# Fitting a nanobody to the molybdopterin synthase sulfur carrier subunit

The site considered here, on the molybdopterin synthase sulfur carrier subunit, posed a problem of mixed chemistry. Aromatic and aliphatic side chains lay among lysines and a glutamate, so a binder had to cover greasy surface while accommodating charges that are costly to take out of water. Nothing was measured at the bench: the structures and all effects on binding were a model's predictions.

Target sequence: MKIYARFFALYRERVGQTMVEMDLPEDATVADLVDDVLKRWPDFSPEPSKIVTAANKEYVKHTHVLEDGDEVAFIPPVSGGA

Starting nanobody: QVQLQESGGGLVQPGGSLRLSCAASGFTLSRYMMSWVRQAPGEGREWVSSIIAILGLTYYADSVKGRFTIARDNVKNTLYLLMDSLKSDDTAVYYCARNDLLDGDIVYAYWGQGTQVTVSS

Here is the predicted structure of the unmutated complex.
Amino acid sequence: MKIYARFFALYRERVGQTMVEMDLPEDATVADLVDDVLKRWPDFSPEPSKIVTAANKEYVKHTHVLEDGDEVAFIPPVSGGA
Amino acid sequence: QVQLQESGGGLVQPGGSLRLSCAASGFTLSRYMMSWVRQAPGEGREWVSSIIAILGLTYYADSVKGRFTIARDNVKNTLYLLMDSLKSDDTAVYYCARNDLLDGDIVYAYWGQGTQVTVSS
């Protein structure tokens, strides 16, 4: 299953990319995606369970089940400028 | 189609309380960041408070912290702003807005028409 991780603001700076294609098992959750991000970038976040995520532009909990082709935004706590 | 309609504004004495409502239609309110923004006469728009209801996250401007509470009712798909200990500086038109994720930014994508709050002695 192909998932597209999109990184906002300082997460984009830590990763060095705007978007990354990830391969996940079927029925994987947002939590599974977060785990894979932390494996590739171990210093991504000090509190991985609190990372704010949106799937296809709607905010979701980490228990959200992903579908093939989903875009998941990773939104840091200081994003929200007017 | 996305629509937002504010209500509950009015005239109140300093130290008083009001509850603003924002009826949302065309989307599920809890899945988006929702904001209250106010505009005093002759001034720019000032962010007041935001909520991401599905995540249980709330945010407040320093000027309203401890006095205002942002809340929602999922059954009515309605956003609230509970305002206590009102001051003359709180006099403004209050707008509810939906924030969207666009090109790596959080933007105000949809606005209501506003509701007037006037705090006068």

Residues are numbered sequentially along each chain, not by an antibody scheme. Each mutant was made from, and compared with, the best design so far, called the template.

At the start, the binder's CDR1 loop met target Glu58 through Arg31 and Tyr32. Binder Met33 and the CDR2 residues Ile52, Ile54 and Leu55 gathered around target Tyr59, while Leu101 in CDR3 rested on target Phe8, Lys57, Tyr59 and Ile75.

## The loops around target Glu58, Tyr59 and Phe8

The thing to know about Ile54Tyr is that it greatly weakened the predicted interaction. Binder Ile54 had lain against target Tyr59, but with tyrosine there, the nanobody could not be placed reliably. The position may have been too confined for a large ring.

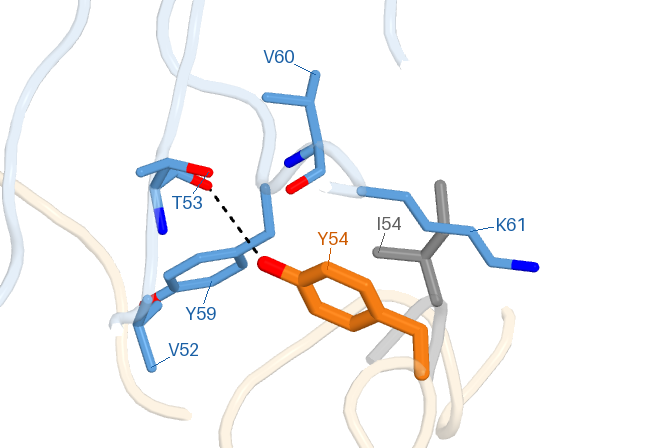
Ile54Tyr, with the old side chain in gray, the new one in orange, and target residues including Val52, Tyr59 and Lys61 in blue. The close-ups each come from a single predicted structure, whose polar contacts are dashed; only those that persist from model to model count as bonds in the text.

Predicted affinity for the Tyr32Gly mutant went down steeply. Binder Tyr32 had both pressed against target Glu58 and hydrogen-bonded to it, and the mutant had no dependable bound structure. Glycine removed the ring and the hydroxyl together and probably loosened the loop, so this mutant alone could not show which mattered.

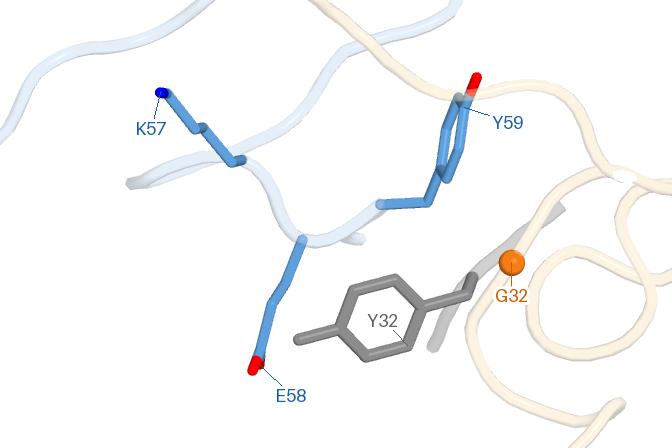
Tyr32Gly beside target Lys57, Glu58 and Tyr59.

My read on the prediction for Gly104Ile: probably no real difference. In CDR3, the glycine had grazed target Phe8, and isoleucine added only faint contact with target Arg12 and Thr18. Binder Leu101 also lost its contact with target Tyr59, so small gains and losses may have cancelled. The starting design remained the template.

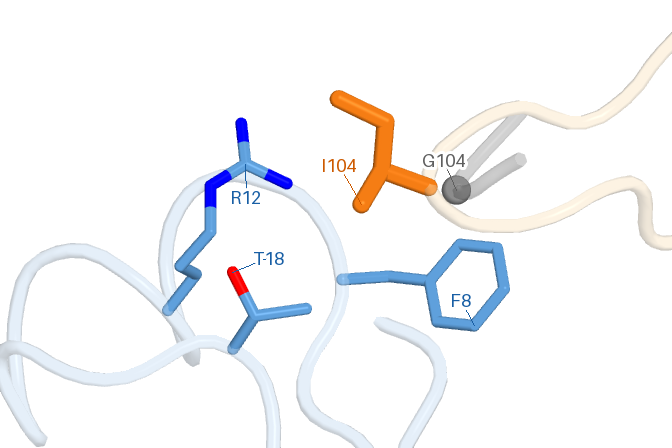
Gly104Ile near target Phe8, Arg12 and Thr18.

Following Ile52Asp, the modelled complex was far less stable. Binder Ile52 had helped cover target Tyr59, and no convincing binding mode emerged with aspartate. A short, charged side chain was probably a poor replacement for hydrocarbon beside an aromatic ring.

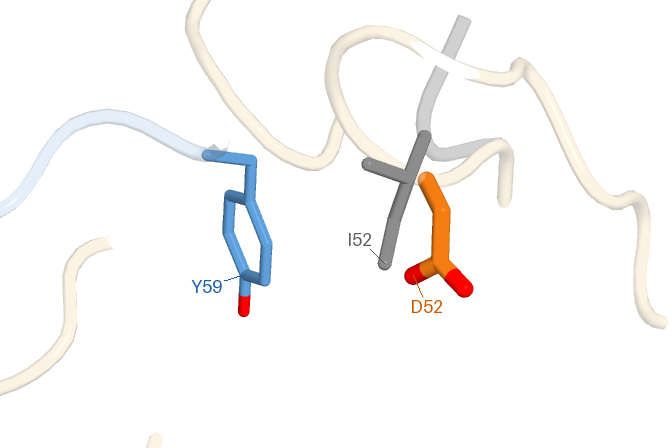
Ile52Asp laid onto the template's pose, with target Tyr59.

## CDR2 and the flanks of the site

The main point about Leu55Trp is that it strengthened the predicted interaction. Leucine had touched target Tyr59 and Lys61. Tryptophan kept those partners, spread onto target Lys50, Ile51, Val52, Val60 and His62, and formed a hydrogen bond to the backbone of Val60.

An indole offers a broad, flat face along with an NH donor, a combination that plausibly suited loops presenting both hydrocarbon and exposed backbone. This mutant became the template.

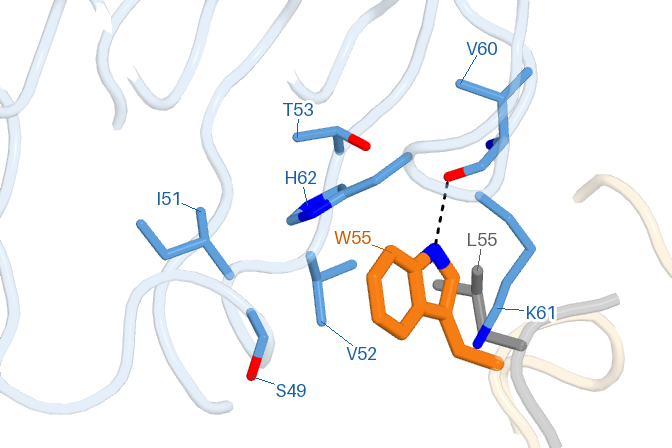
Leu55Trp among target residues including Ile51, Val52, Val60, Lys61 and His62.

Computed affinity for the Ile106Phe mutant went down. In CDR3, isoleucine had leaned on target Phe8, whereas phenylalanine settled against target Ile75. The larger side chain swapped partners, apparently for a poorer fit, a reminder that added hydrophobic bulk need not improve packing.

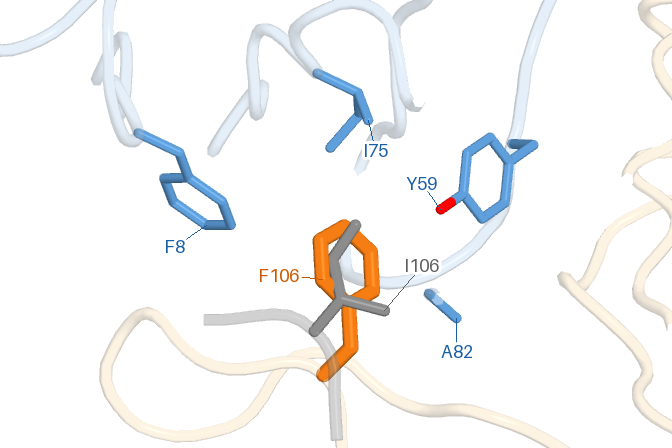
Ile106Phe with target Phe8, Tyr59, Ile75 and Ala82.

My read on Tyr59Phe, at the binder's own Tyr59 in CDR2: probably a loss in predicted affinity. Both rings rested on target Val78, so the contacts did not explain why removing the hydroxyl was costly.

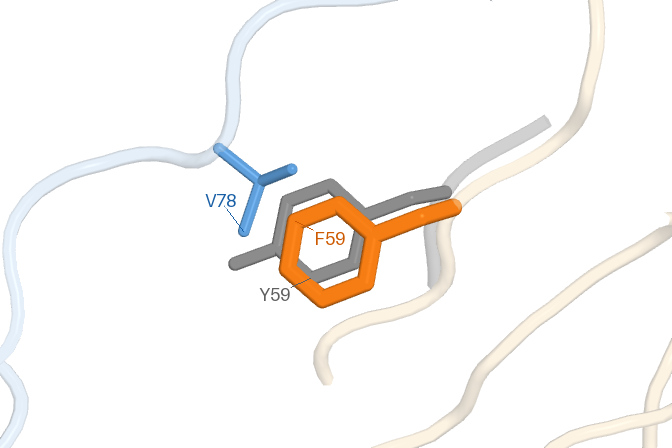
Binder Tyr59Phe next to target Val78.

After Trp55Ile, the complex was predicted to be much less stable. Isoleucine reached only target Val52 and Lys61, giving up the rest of the tryptophan's footprint and the hydrogen bond to the Val60 backbone. Since leucine had also fared worse than tryptophan, hydrophobicity alone seemed insufficient here. The template kept Trp55.

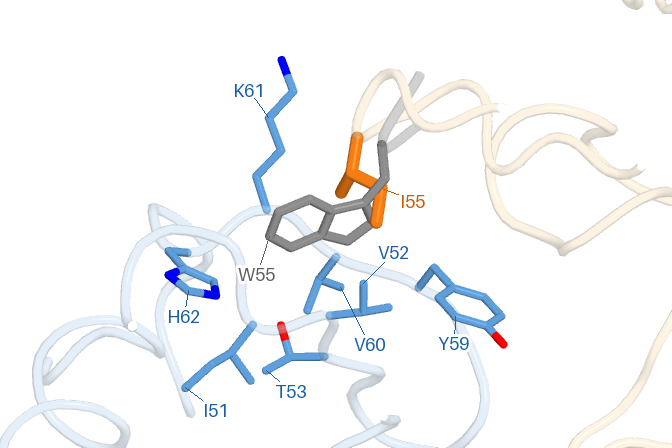
Trp55Ile facing target residues including Val52, Tyr59, Val60 and Lys61.

## CDR1 and the surface from target Glu58 to Val78

What stood out about Arg31Tyr is that it left the predicted interaction essentially alone. The arginine's salt bridge to target Glu58 disappeared, but tyrosine still lay against that glutamate and kept the main-chain hydrogen bond to target Tyr59. The charge pair therefore looked dispensable, as exposed salt bridges often are. Arg31 stayed in the template.

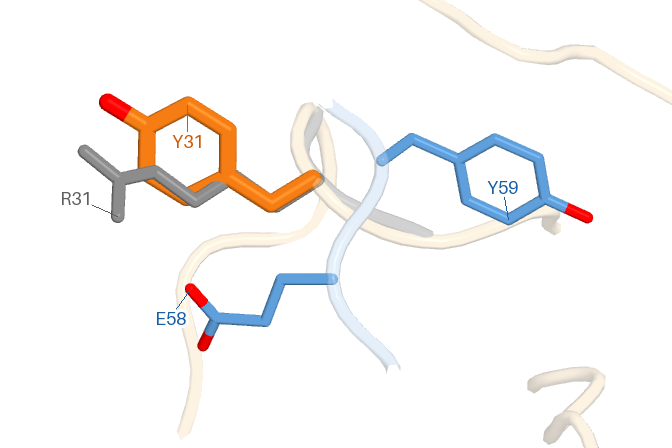
Arg31Tyr alongside target Glu58 and Tyr59.

Expected affinity for the Arg31Ile mutant fell sharply. The arginine's contacts with target Glu58 and Tyr59 gave way to an uncertain placement of the whole binder. Lost charge was an unlikely cause, because neutral tyrosine had been tolerated. Isoleucine is shorter and branches next to the backbone, which may have disturbed the packing or the main-chain hydrogen bond.

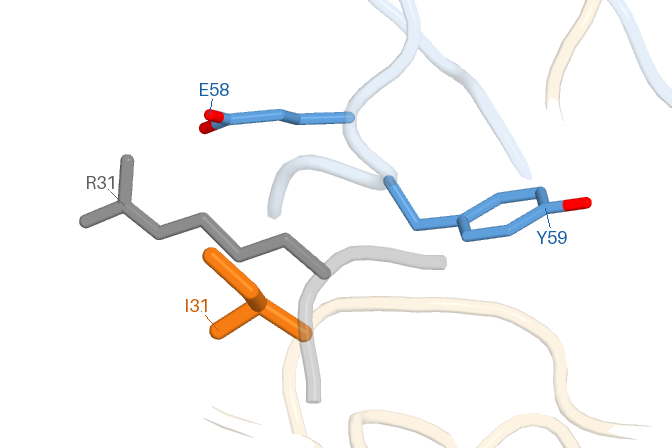
Arg31Ile alongside target Glu58 and Tyr59.

As I read it, binder Tyr59Leu probably meant a large loss in computed affinity. Leucine still touched target Val78, as tyrosine had, so the contacts again offered no explanation. With phenylalanine worse than tyrosine and leucine far worse, both the ring and its hydroxyl appeared to contribute.

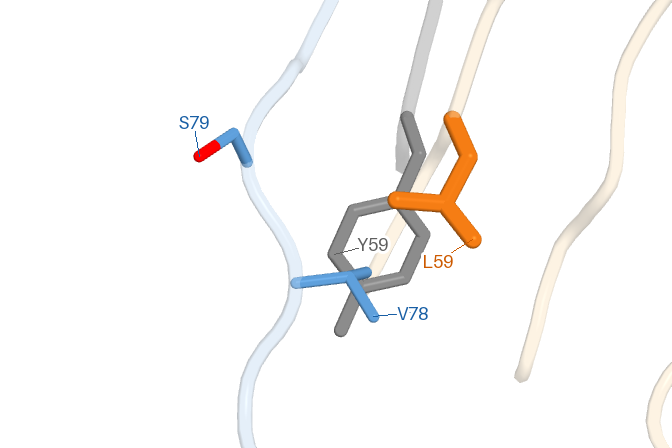
Binder Tyr59Leu near target Val78 and Ser79.

With Met33Val, the modelled complex became far less stable. Binder Met33 had reached from CDR1 to target Tyr59, and the mutant yielded no trustworthy arrangement of the two proteins. Short, branched valine probably could not follow the path of a long, flexible methionine.

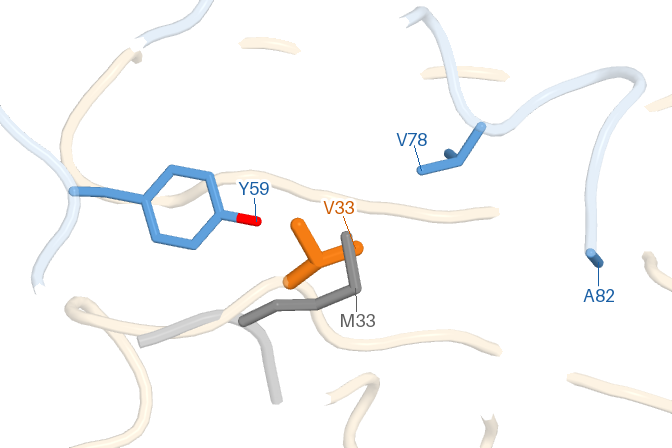
Met33Val with target Tyr59, Val78 and Ala82.

## Polar groups in CDR3 and CDR1

The thing to note about Asp103Glu is that it left the predicted interaction about where it was. Either acid only brushed target Arg6. Lengthening the side chain by a methylene produced no salt bridge, and the substitution was not kept.

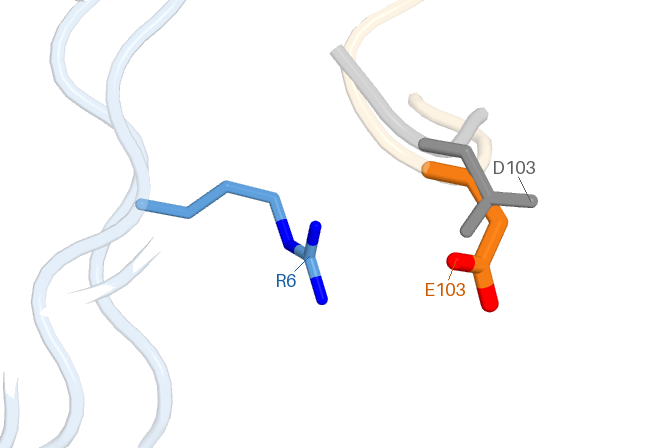
Asp103Glu near target Arg6.

Predicted affinity for the Asp105Ala mutant stayed about the same. Aspartate and alanine alike made only glancing contact with target Phe8, suggesting that the carboxylate contributed little to the interface. The template was unchanged.

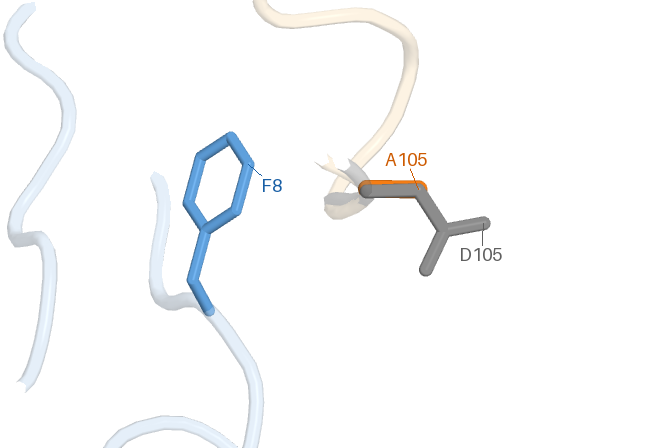
Asp105Ala near target Phe8.

My read on Tyr32Phe: probably a gain in predicted affinity. Phenylalanine gave up the hydrogen bond to target Glu58 but remained against its side chain. A hydrogen bond pays only if it outweighs the bonds both partners would make with water, and this one may not have.

Set beside the glycine mutant, the result pointed to the ring as the useful part of the residue. Phe32 joined Trp55 in the template.

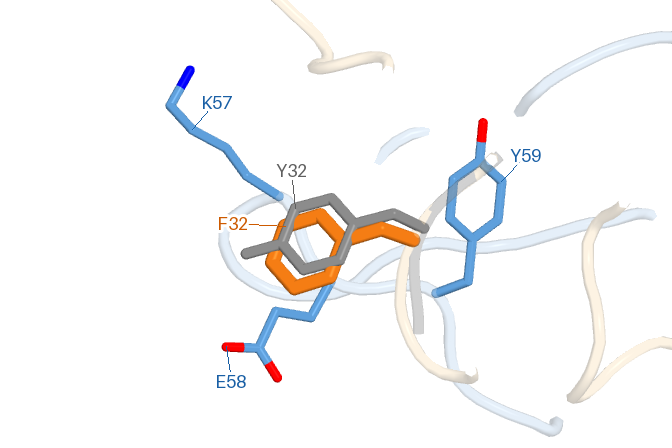
Tyr32Phe beside target Lys57, Glu58 and Tyr59.

Following Gly104Glu, the computed complex was about equally stable. In this template the glycine had skimmed target Arg6, Phe8 and Arg12. Glutamate made closer contact, with a salt bridge to target Arg12 and a hydrogen bond to target Thr18. The cost of dehydrating and immobilizing it may have offset those bonds, and Gly104 was retained.

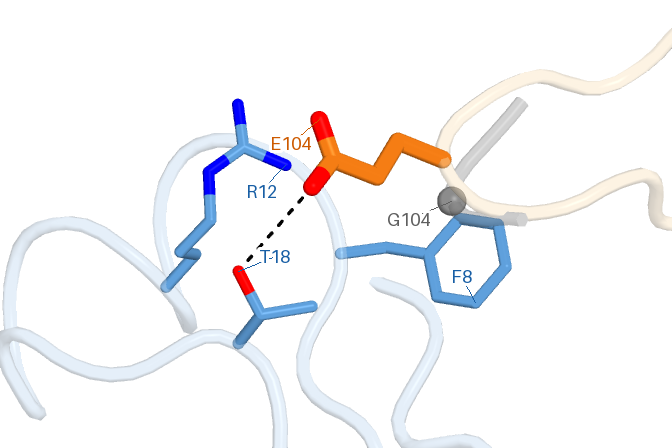
Gly104Glu with target Phe8, Arg12 and Thr18.

## The binder residues bordering target Tyr59

The point about Ile54Pro is that it severely weakened the modelled interaction. Binder Ile54 by now touched both Tyr59 and Lys61 of the target, while the proline mutant could not be positioned with confidence. Proline restricts the backbone and removes its NH, so it may have reshaped the loop right next to binder Trp55. Together with the tyrosine mutant, this suggested a position sensitive to shape.

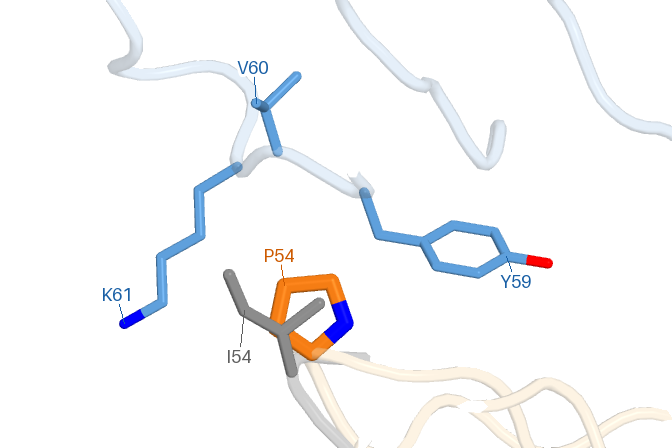
Ile54Pro facing target Tyr59, Val60 and Lys61.

Computed affinity for the Ile52Thr mutant dropped a long way. Isoleucine had sat against target Tyr59, and threonine gave no reliable complex. Threonine keeps the branching but is smaller and polar. Since it failed without carrying aspartate's charge, the likely common cause was the loss of hydrophobic bulk.

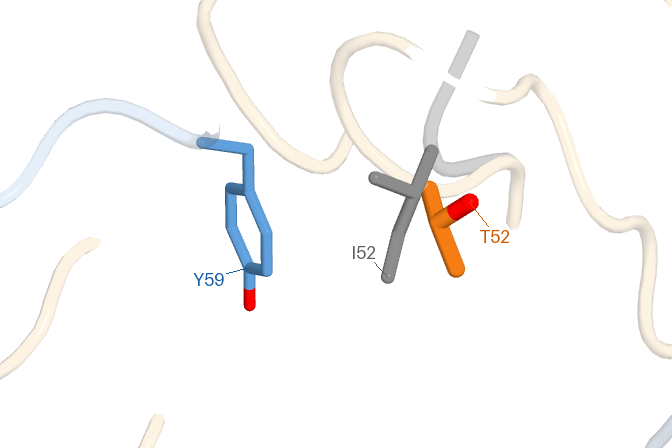
Ile52Thr superimposed on the template's pose, with target Tyr59.

My reading of Arg31Asp: probably a large loss in predicted affinity. In this template, Arg31 no longer formed a salt bridge, but it still lay along target Glu58 and shared a backbone hydrogen bond with target Tyr59. With aspartate, no credible binding mode remained. Like isoleucine, it may have lacked the necessary reach, and its charge could also have repelled Glu58.

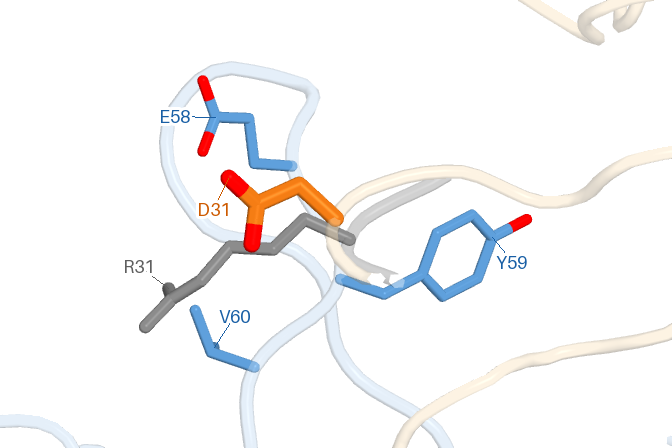
Arg31Asp laid onto the template's pose, with target Glu58, Tyr59 and Val60.

## The interface as a whole

The best design overall carried Leu55Trp and Tyr32Phe. It was predicted to bind far better than the starting nanobody, although confidence in its modelled interface was only moderate.

Final nanobody: QVQLQESGGGLVQPGGSLRLSCAASGFTLSRFMMSWVRQAPGEGREWVSSIIAIWGLTYYADSVKGRFTIARDNVKNTLYLLMDSLKSDDTAVYYCARNDLLDGDIVYAYWGQGTQVTVSS

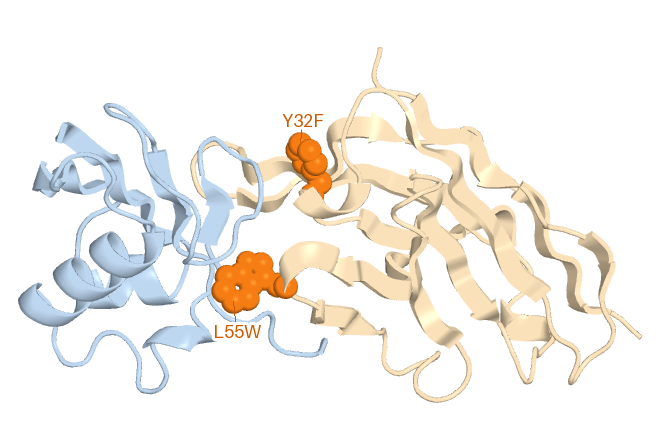
The whole final complex, with the target in pale blue, the binder in pale orange, and the side chains changed by Tyr32Phe and Leu55Trp as orange spheres.

The predictions favored a closely fitted hydrophobic cluster around target Tyr59, with methionine at binder position 33 and isoleucine at 52 and 54. They disfavored valine at 33, small polar or acidic residues at 52, and tyrosine or proline at 54. At binder position 55 they preferred tryptophan, which spanned the neighboring target loops and bonded to their backbone, over smaller aliphatic residues.

Against target Glu58, packing seemed to count for more than side-chain polar bonds. Binder position 32 did best with a plain phenyl ring and poorly with glycine. Position 31 accepted arginine or tyrosine, both preserving the backbone hydrogen bond to target Tyr59, but not isoleucine or aspartate.

On the flanks, the predictions favored keeping binder Tyr59 against target Val78 and binder Ile106 against target Phe8. Binder Leu101 remained in the interface but was never varied. Substitutions at binder positions 103 to 105 made little predicted difference, even when they added a salt bridge.